The target is holo-[acyl-carrier-protein] synthase: MIYGIGLDITELKRIASMAGRQKRFAERILTRSELDQYYELSEKRKNEFLAGRFAAKEAFSKAFGTGIGRQLSFQDIEIRKDQNGKPYIICTKLSQAAVHVSITHTKEYAAAQVVIERLSS

The starting nanobody, numbered sequentially along its chain: EVQLVESGGGVVQPGGSLRLSCAASGFTFSERVMYWYRQAAGIERELIASIDDGGAASYVDSVKGRFTISRDNSENTMYLQMNSLRAEDTGLYYCATVLVRNYINNIVWGQGTLVTVSS

Predicted structure:
Amino acid sequence: MIYGIGLDITELKRIASMAGRQKRFAERILTRSELDQYYELSEKRKNEFLAGRFAAKEAFSKAFGTGIGRQLSFQDIEIRKDQNGKPYIICTKLSQAAVHVSITHTKEYAAAQVVIERLSS
Amino acid sequence: EVQLVESGGGVVQPGGSLRLSCAASGFTFSERVMYWYRQAAGIERELIASIDDGGAASYVDSVKGRFTISRDNSENTMYLQMNSLRAEDTGLYYCATVLVRNYINNIVWGQGTLVTVSS
Repeated sequence: MIYGIGLDITELKRIASMAGRQKRFAERILTRSELDQYYELSEKRKNEFLAGRFAAKEAFSKAFGTGIGRQLSFQDIEIRKDQNGKPYIICTKLSQAAVHVSITHTKEYAAAQVVIERLSS
Repeated sequence: EVQLVESGGGVVQPGGSLRLSCAASGFTFSERVMYWYRQAAGIERELIASIDDGGAASYVDSVKGRFTISRDNSENTMYLQMNSLRAEDTGLYYCATVLVRNYINNIVWGQGTLVTVSS
């Protein structure tokens, strides 16, 4: 049973601007594991990575139904990749729920879609 | 079989210290974020500390500076050092982790260890 669907589109320029203005912006959005990946990237790829993760976590928060805030933080959500490079989500606020995520970007935008399914068992 | 077994709870006086342990089995411990939760009587379980697979720790404000989470991947064990204990720290302490298989998130809980802080 589909519990929720979320979609988010984010400008890469906006993410770059926020990262330049806010001390530790990337650290607020990314988990430690994601930060380790982030710091290994070139500056161009860093912004794409951060924007993609931001879009994915915003999309997840919309599918979850609360948005980012008191009930669900960026740190509750971690994107990892399987052996085929397909993204998947780990979230401390879910149990017995499947989470599907897709992330894409252009030169100007990052977008993500999330579907959360509740399992009957 | 995935198991989390807490130990180290007991009765202490205010200002005292305890060290909790969480022994893990049945999954690759070194790759997982581990969590400590507590549950006081009549209150929902609350997250108090976490430690990621690289050893970075996070804490809620009420325990910051008093509690220290750590892990020993060679022993598949997570710890919570609790100092300067207060009456409001009384409760059941659970360790937890999130396992993902086929994109399905499942939270795994231990059975809990009781901490009582009383004068």

All structures and binding outcomes here are computed, not measured.

The binder bearing I107W is predicted to stick to the target about as well as the starting design, which remains the running best. In the binder's CDR3 loop, I107 rests against target T92, L94 and S95. Tryptophan shifts toward target C91 and T92 and hydrogen-bonds to the C91 backbone, while other contacts come and go, including a lost salt bridge between binder D53 and target R80. Gains and losses seem to cancel.

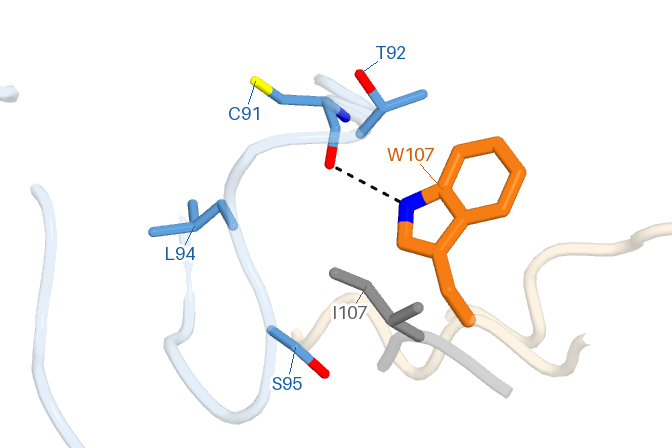
I107W beside target C91, T92, L94 and S95, with the old side chain in gray, the new one in orange and target residues in blue. Each close-up shows one of several predicted models, with close polar atoms joined by dashes; the text goes by what most predictions agree on, which may be fewer bonds.

The candidate with V98L and V100Y behaves as a severely compromised binder in the prediction. In the running best, binder V98 sits against target I90 and T92, and binder V100 against target Y88. Larger side chains may crowd this stretch of the target, but the candidate has no reliable modelled pose, and neither mutation can be blamed alone.

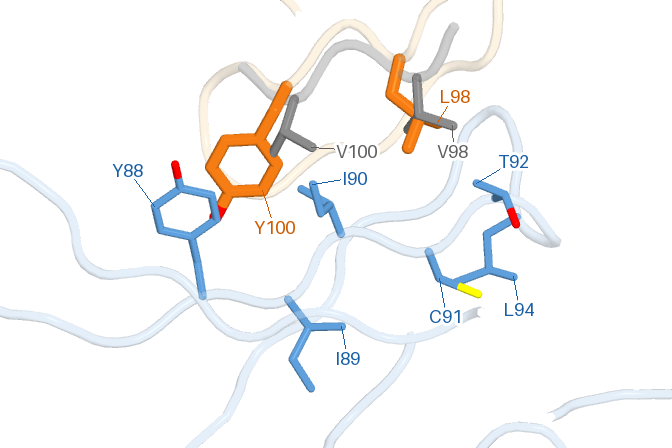
V98L and V100Y with target Y88, I90, T92 and their neighbors.

With E31D and N105H, predicted binding underperforms the running best. Binder E31 has no stable target contact, whereas binder N105 hydrogen-bonds to the backbone of target I89 and C91. A small amide suits that job, and a histidine ring may not reproduce its geometry. That remains an inference, since two residues change and the new pose is uncertain.

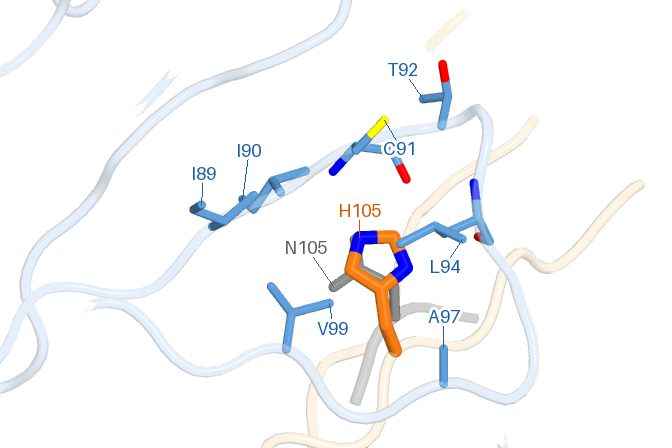
N105H among target I89, C91, L94 and A97.

For N106A, the computed effect on binding is unfavorable. Binder N106 lies against target Q96 and hydrogen-bonds to its backbone. Alanine has no polar side-chain group to offer, which may account for the drop, although the candidate cannot be placed on the target reliably enough to tell.

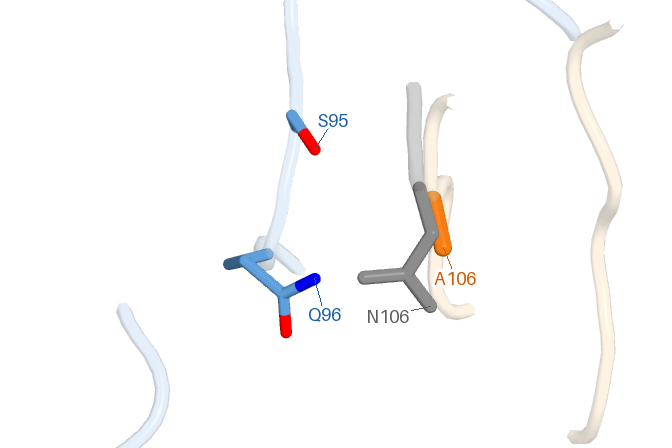
N106A next to target S95 and Q96.

With V100L and I104S in place, the binder is expected to bind far worse than the running best. Binder V100 touches target Y88, and binder I104 nestles against target Q96, A98 and L119. Serine gives up most of that nonpolar bulk, while leucine changes the shape at position 100. No dependable pose emerges, and either mutation could be responsible.

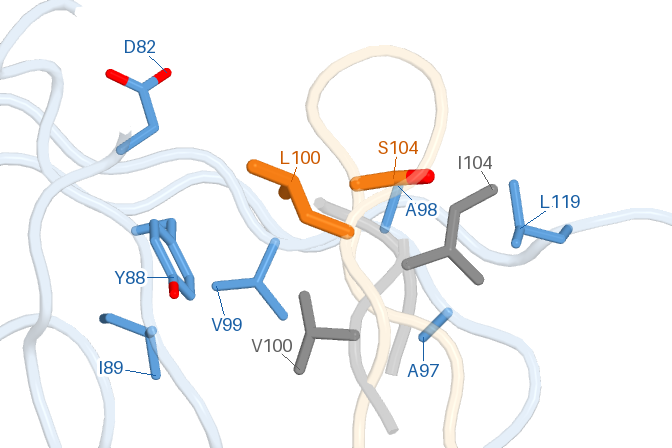
V100L and I104S with target Y88, A98, L119 and nearby residues.

The binder bearing V98S and I107Q is predicted to hold the target far more weakly than the running best. Between them, binder V98 and I107 cover target I90, T92, L94 and S95. Making both polar probably weakens this hydrophobic packing, though the modelled complex is too uncertain to show what replaces it.

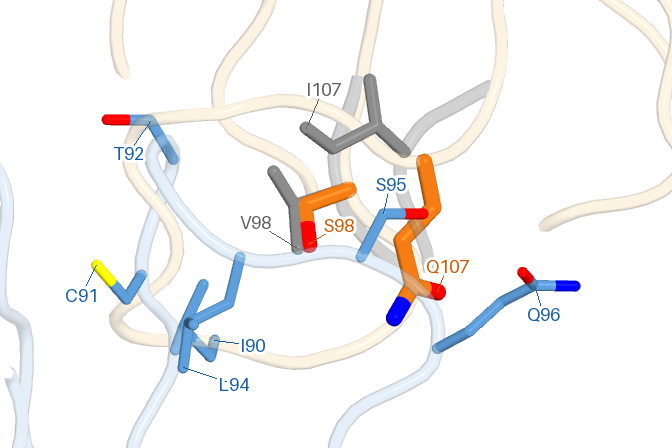
V98S and I107Q, laid onto the earlier design's pose, near target I90, T92, L94 and S95.

The candidate with V33N and D52Y is modelled as a greatly improved binder and becomes the running best. In CDR1, V33 has no consistent partner, but asparagine hydrogen-bonds to target E78 and R80. An amide can both donate and accept hydrogen bonds, which suits this oppositely charged pair. In CDR2, D52 only grazes target R32 and S33, whereas tyrosine lays its broad side chain against target T31 and R32. Both mutations add contacts, so the credit cannot be divided.

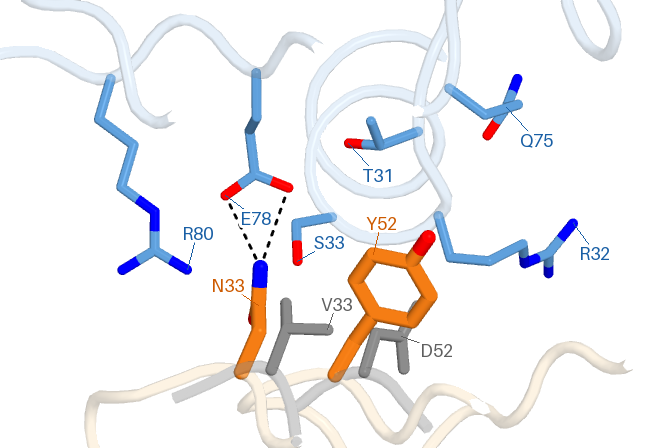
V33N and D52Y with target T31, R32, S33, E78 and R80.

The V100G candidate's predicted binding falls short of the new running best. Binder V100 now leans on both Y88 and I90 of the target, and glycine hardly reaches either. Removing the side chain likely costs hydrophobic contact and may also make CDR3 floppier. Nearby, binder I104 loses its contact with target A98.

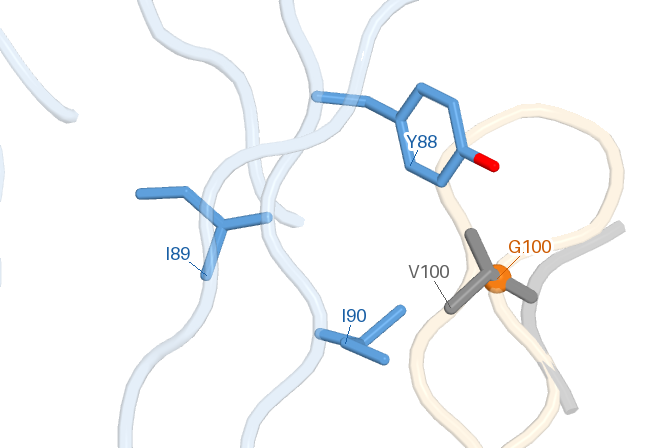
V100G beside target Y88, I89 and I90.

S58T has a favorable computed effect on binding and is carried forward. Binder S58 makes no lasting contact, and threonine only brushes target R32, which explains little. Elsewhere, binder N33 gains a hydrogen bond to target S33, so the benefit may be indirect, perhaps through a small adjustment in how the loops sit.

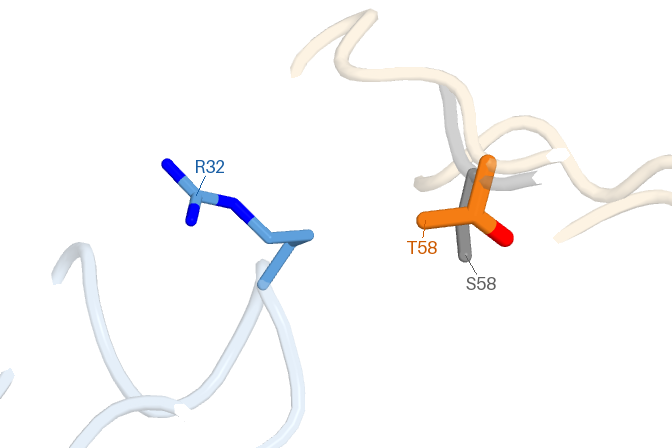
S58T near target R32.

With D53Y in place, the binder is expected to bind worse than the running best. Binder D53 forms a salt bridge with target R80 and a hydrogen bond with target S33. Tyrosine touches the same residues but makes neither interaction. The same substitution is part of a large gain at position 52, yet one residue along, a negative charge facing arginine appears to be worth more than an aromatic ring.

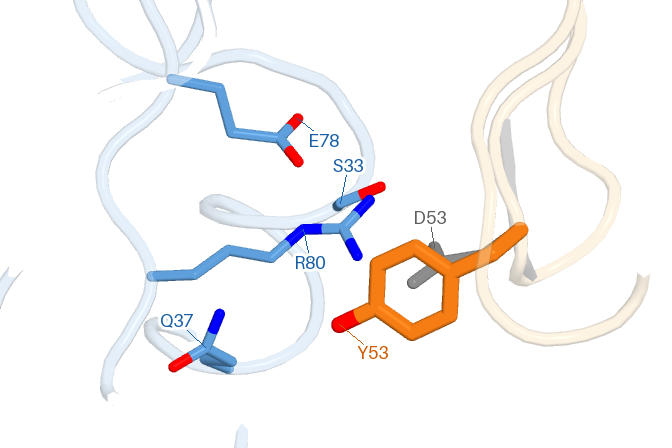
D53Y with target S33, Q37, E78 and R80.

The binder bearing Y52L and A56W is predicted to stick far less well than the running best. Leucine keeps the tyrosine's contact with target R32 but loses target T31. Tryptophan, for all its bulk, meets only target R32, as alanine already does. Binder N33 and D53 also lose their hydrogen bonds to target S33, suggesting that the two mutations together unsettle the neighboring polar network.

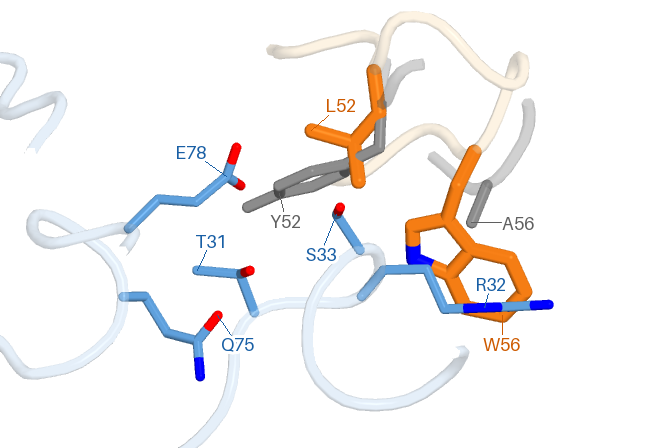
Y52L and A56W near target T31, R32 and S33.

Candidate I107T comes out of the prediction as a much poorer binder than the running best. Threonine hydrogen-bonds to the backbone of target T92 and L94, but gives up isoleucine's packing against target L94 and S95. The new bonds apparently do not repay that loss. Since tryptophan is tolerated here in the starting design, the position seems to need substantial nonpolar surface more than one exact shape.

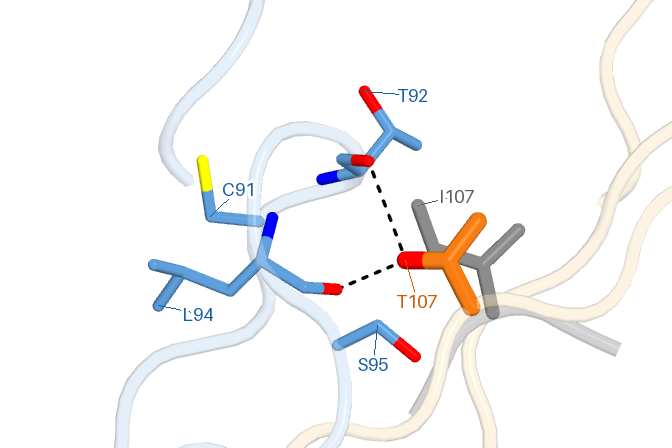
I107T beside target C91, T92, L94 and S95.

With Y52A and V98L, modelled binding trails the running best by a wide margin. Leucine at binder position 98 touches target I90, C91 and T92, just as valine does. Alanine at 52 abandons target T31 and R32 and only skims target S33, which loses its hydrogen bonds to binder N33 and D53. The contacts point toward the missing ring, but V98L is untested alone and may contribute too.

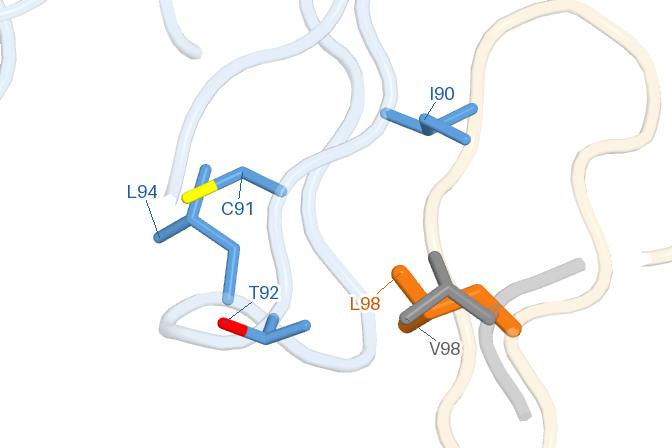
V98L with target I90, C91, T92 and L94.

The predicted effect of N33R with I104H is unfavorable. Binder N33 hydrogen-bonds to target S33, E78 and R80, while arginine makes only glancing contact with target Q75 and E78. Its length and positive charge may fit poorly beside target R80, whose salt bridge to binder D53 also disappears. Histidine at 104 preserves the contacts with target A98 and L119, though that does not prove it harmless.

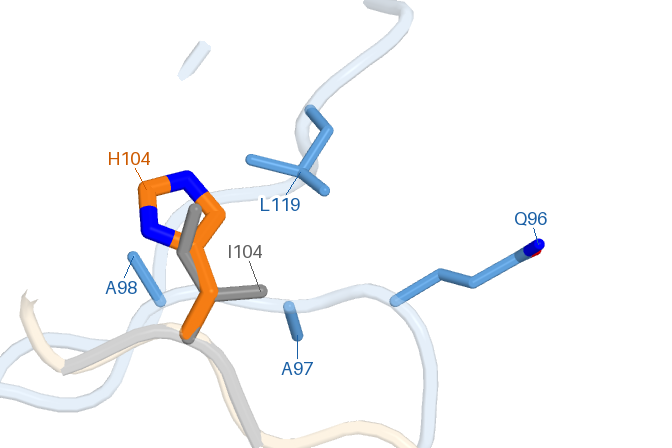
I104H among target Q96, A97, A98 and L119.

With R101V and N106T in place, the binder is expected to bind better, and this candidate becomes the running best. The contacts do not explain the gain. Neither residue at binder position 101 steadily touches the target, and threonine at 106 trades a hydrogen bond to the target Q96 backbone for faint contact with target S95 and Q96. Two beta-branched residues might steady the loop, or shedding a positive charge might help.

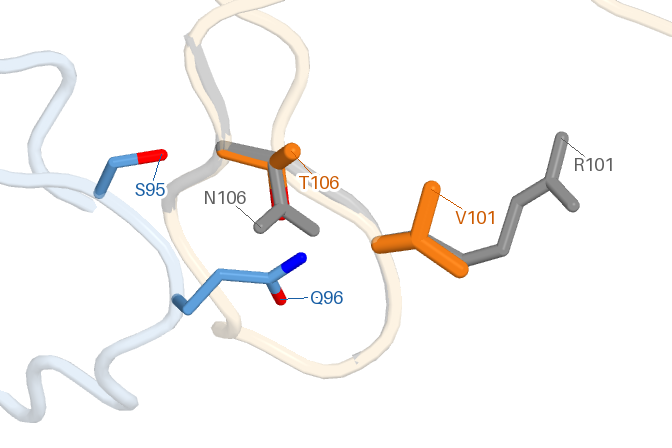
R101V and N106T with target S95 and Q96.

The binder bearing D53P and I107T is predicted to grip the target far more weakly than the running best. Proline cannot make aspartate's salt bridge to target R80 and also drops the hydrogen bond to target S33. Threonine bonds to the target L94 backbone but lacks isoleucine's packing against target T92, L94 and S95. The result agrees with the earlier D53Y and I107T candidates.

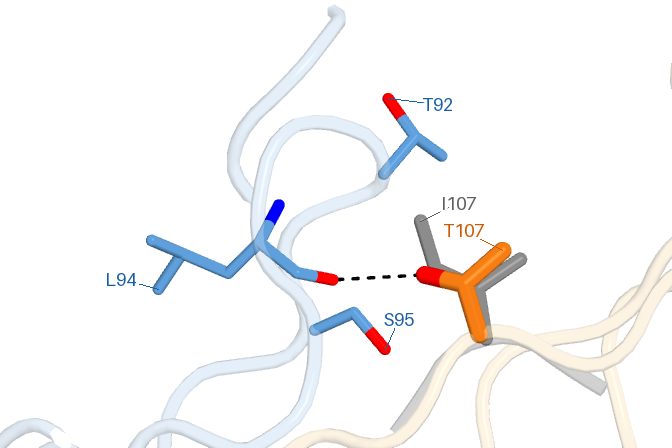
I107T next to target T92, L94 and S95.

The candidate with T58S and T106N, which restores two starting residues, behaves as a weaker binder than the running best in the prediction. Binder position 58 has no stable contact either way. Asparagine at 106 recovers its packing and hydrogen bond with target Q96, while binder N33 loses its bond to target S33. That loss mirrors the earlier gain with S58T, although this pair does not isolate either reversal.

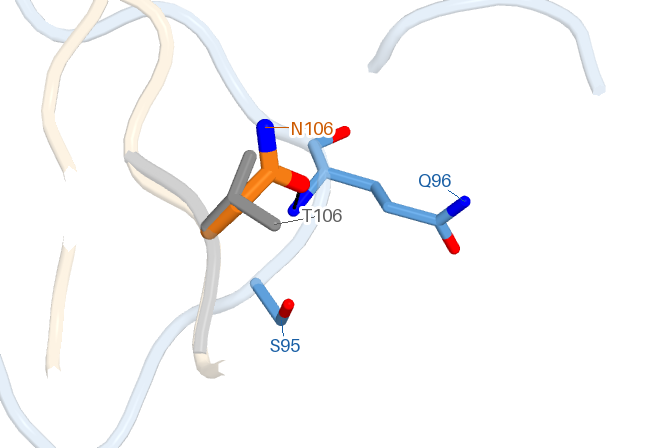
T106N beside target S95 and Q96.

The best design overall carries V33N, D52Y, S58T, R101V and N106T, and is predicted to bind far better than the starting nanobody: EVQLVESGGGVVQPGGSLRLSCAASGFTFSERNMYWYRQAAGIERELIASIYDGGAATYVDSVKGRFTISRDNSENTMYLQMNSLRAEDTGLYYCATVLVVNYINTIVWGQGTLVTVSS

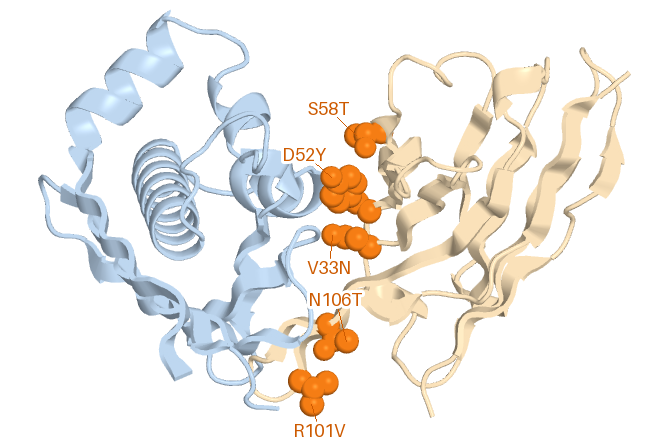
The whole final complex, with the target in pale blue, the binder in pale orange and side chains that differ from the start as orange spheres.

For this target, the predictions favor a binder that serves two different surfaces. Toward the polar patch of target T31, R32, S33, E78 and R80, they favor a small amide at binder position 33, an aromatic ring at 52 and a negative charge at 53. Candidates that shrink the ring, remove the charge or put arginine at 33 all fare worse. Threonine is preferred over serine at 58, despite making little direct contact.

Along the target stretch from Y88 to V99, the predictions favor a largely hydrophobic CDR3, with compact valines at binder positions 98 and 100 and isoleucines at 104 and 107. Binder Y103 and N105 anchor the loop through hydrogen bonds to the target backbone, although Y103 is never varied. Valine at 101 and threonine at 106 are favored as a pair. The clearest things to avoid are glycine at 100, alanine at 106 and a small polar residue at 107. Paired mutations also caution against enlarging the valines at 98 and 100 or making 98 and 104 polar.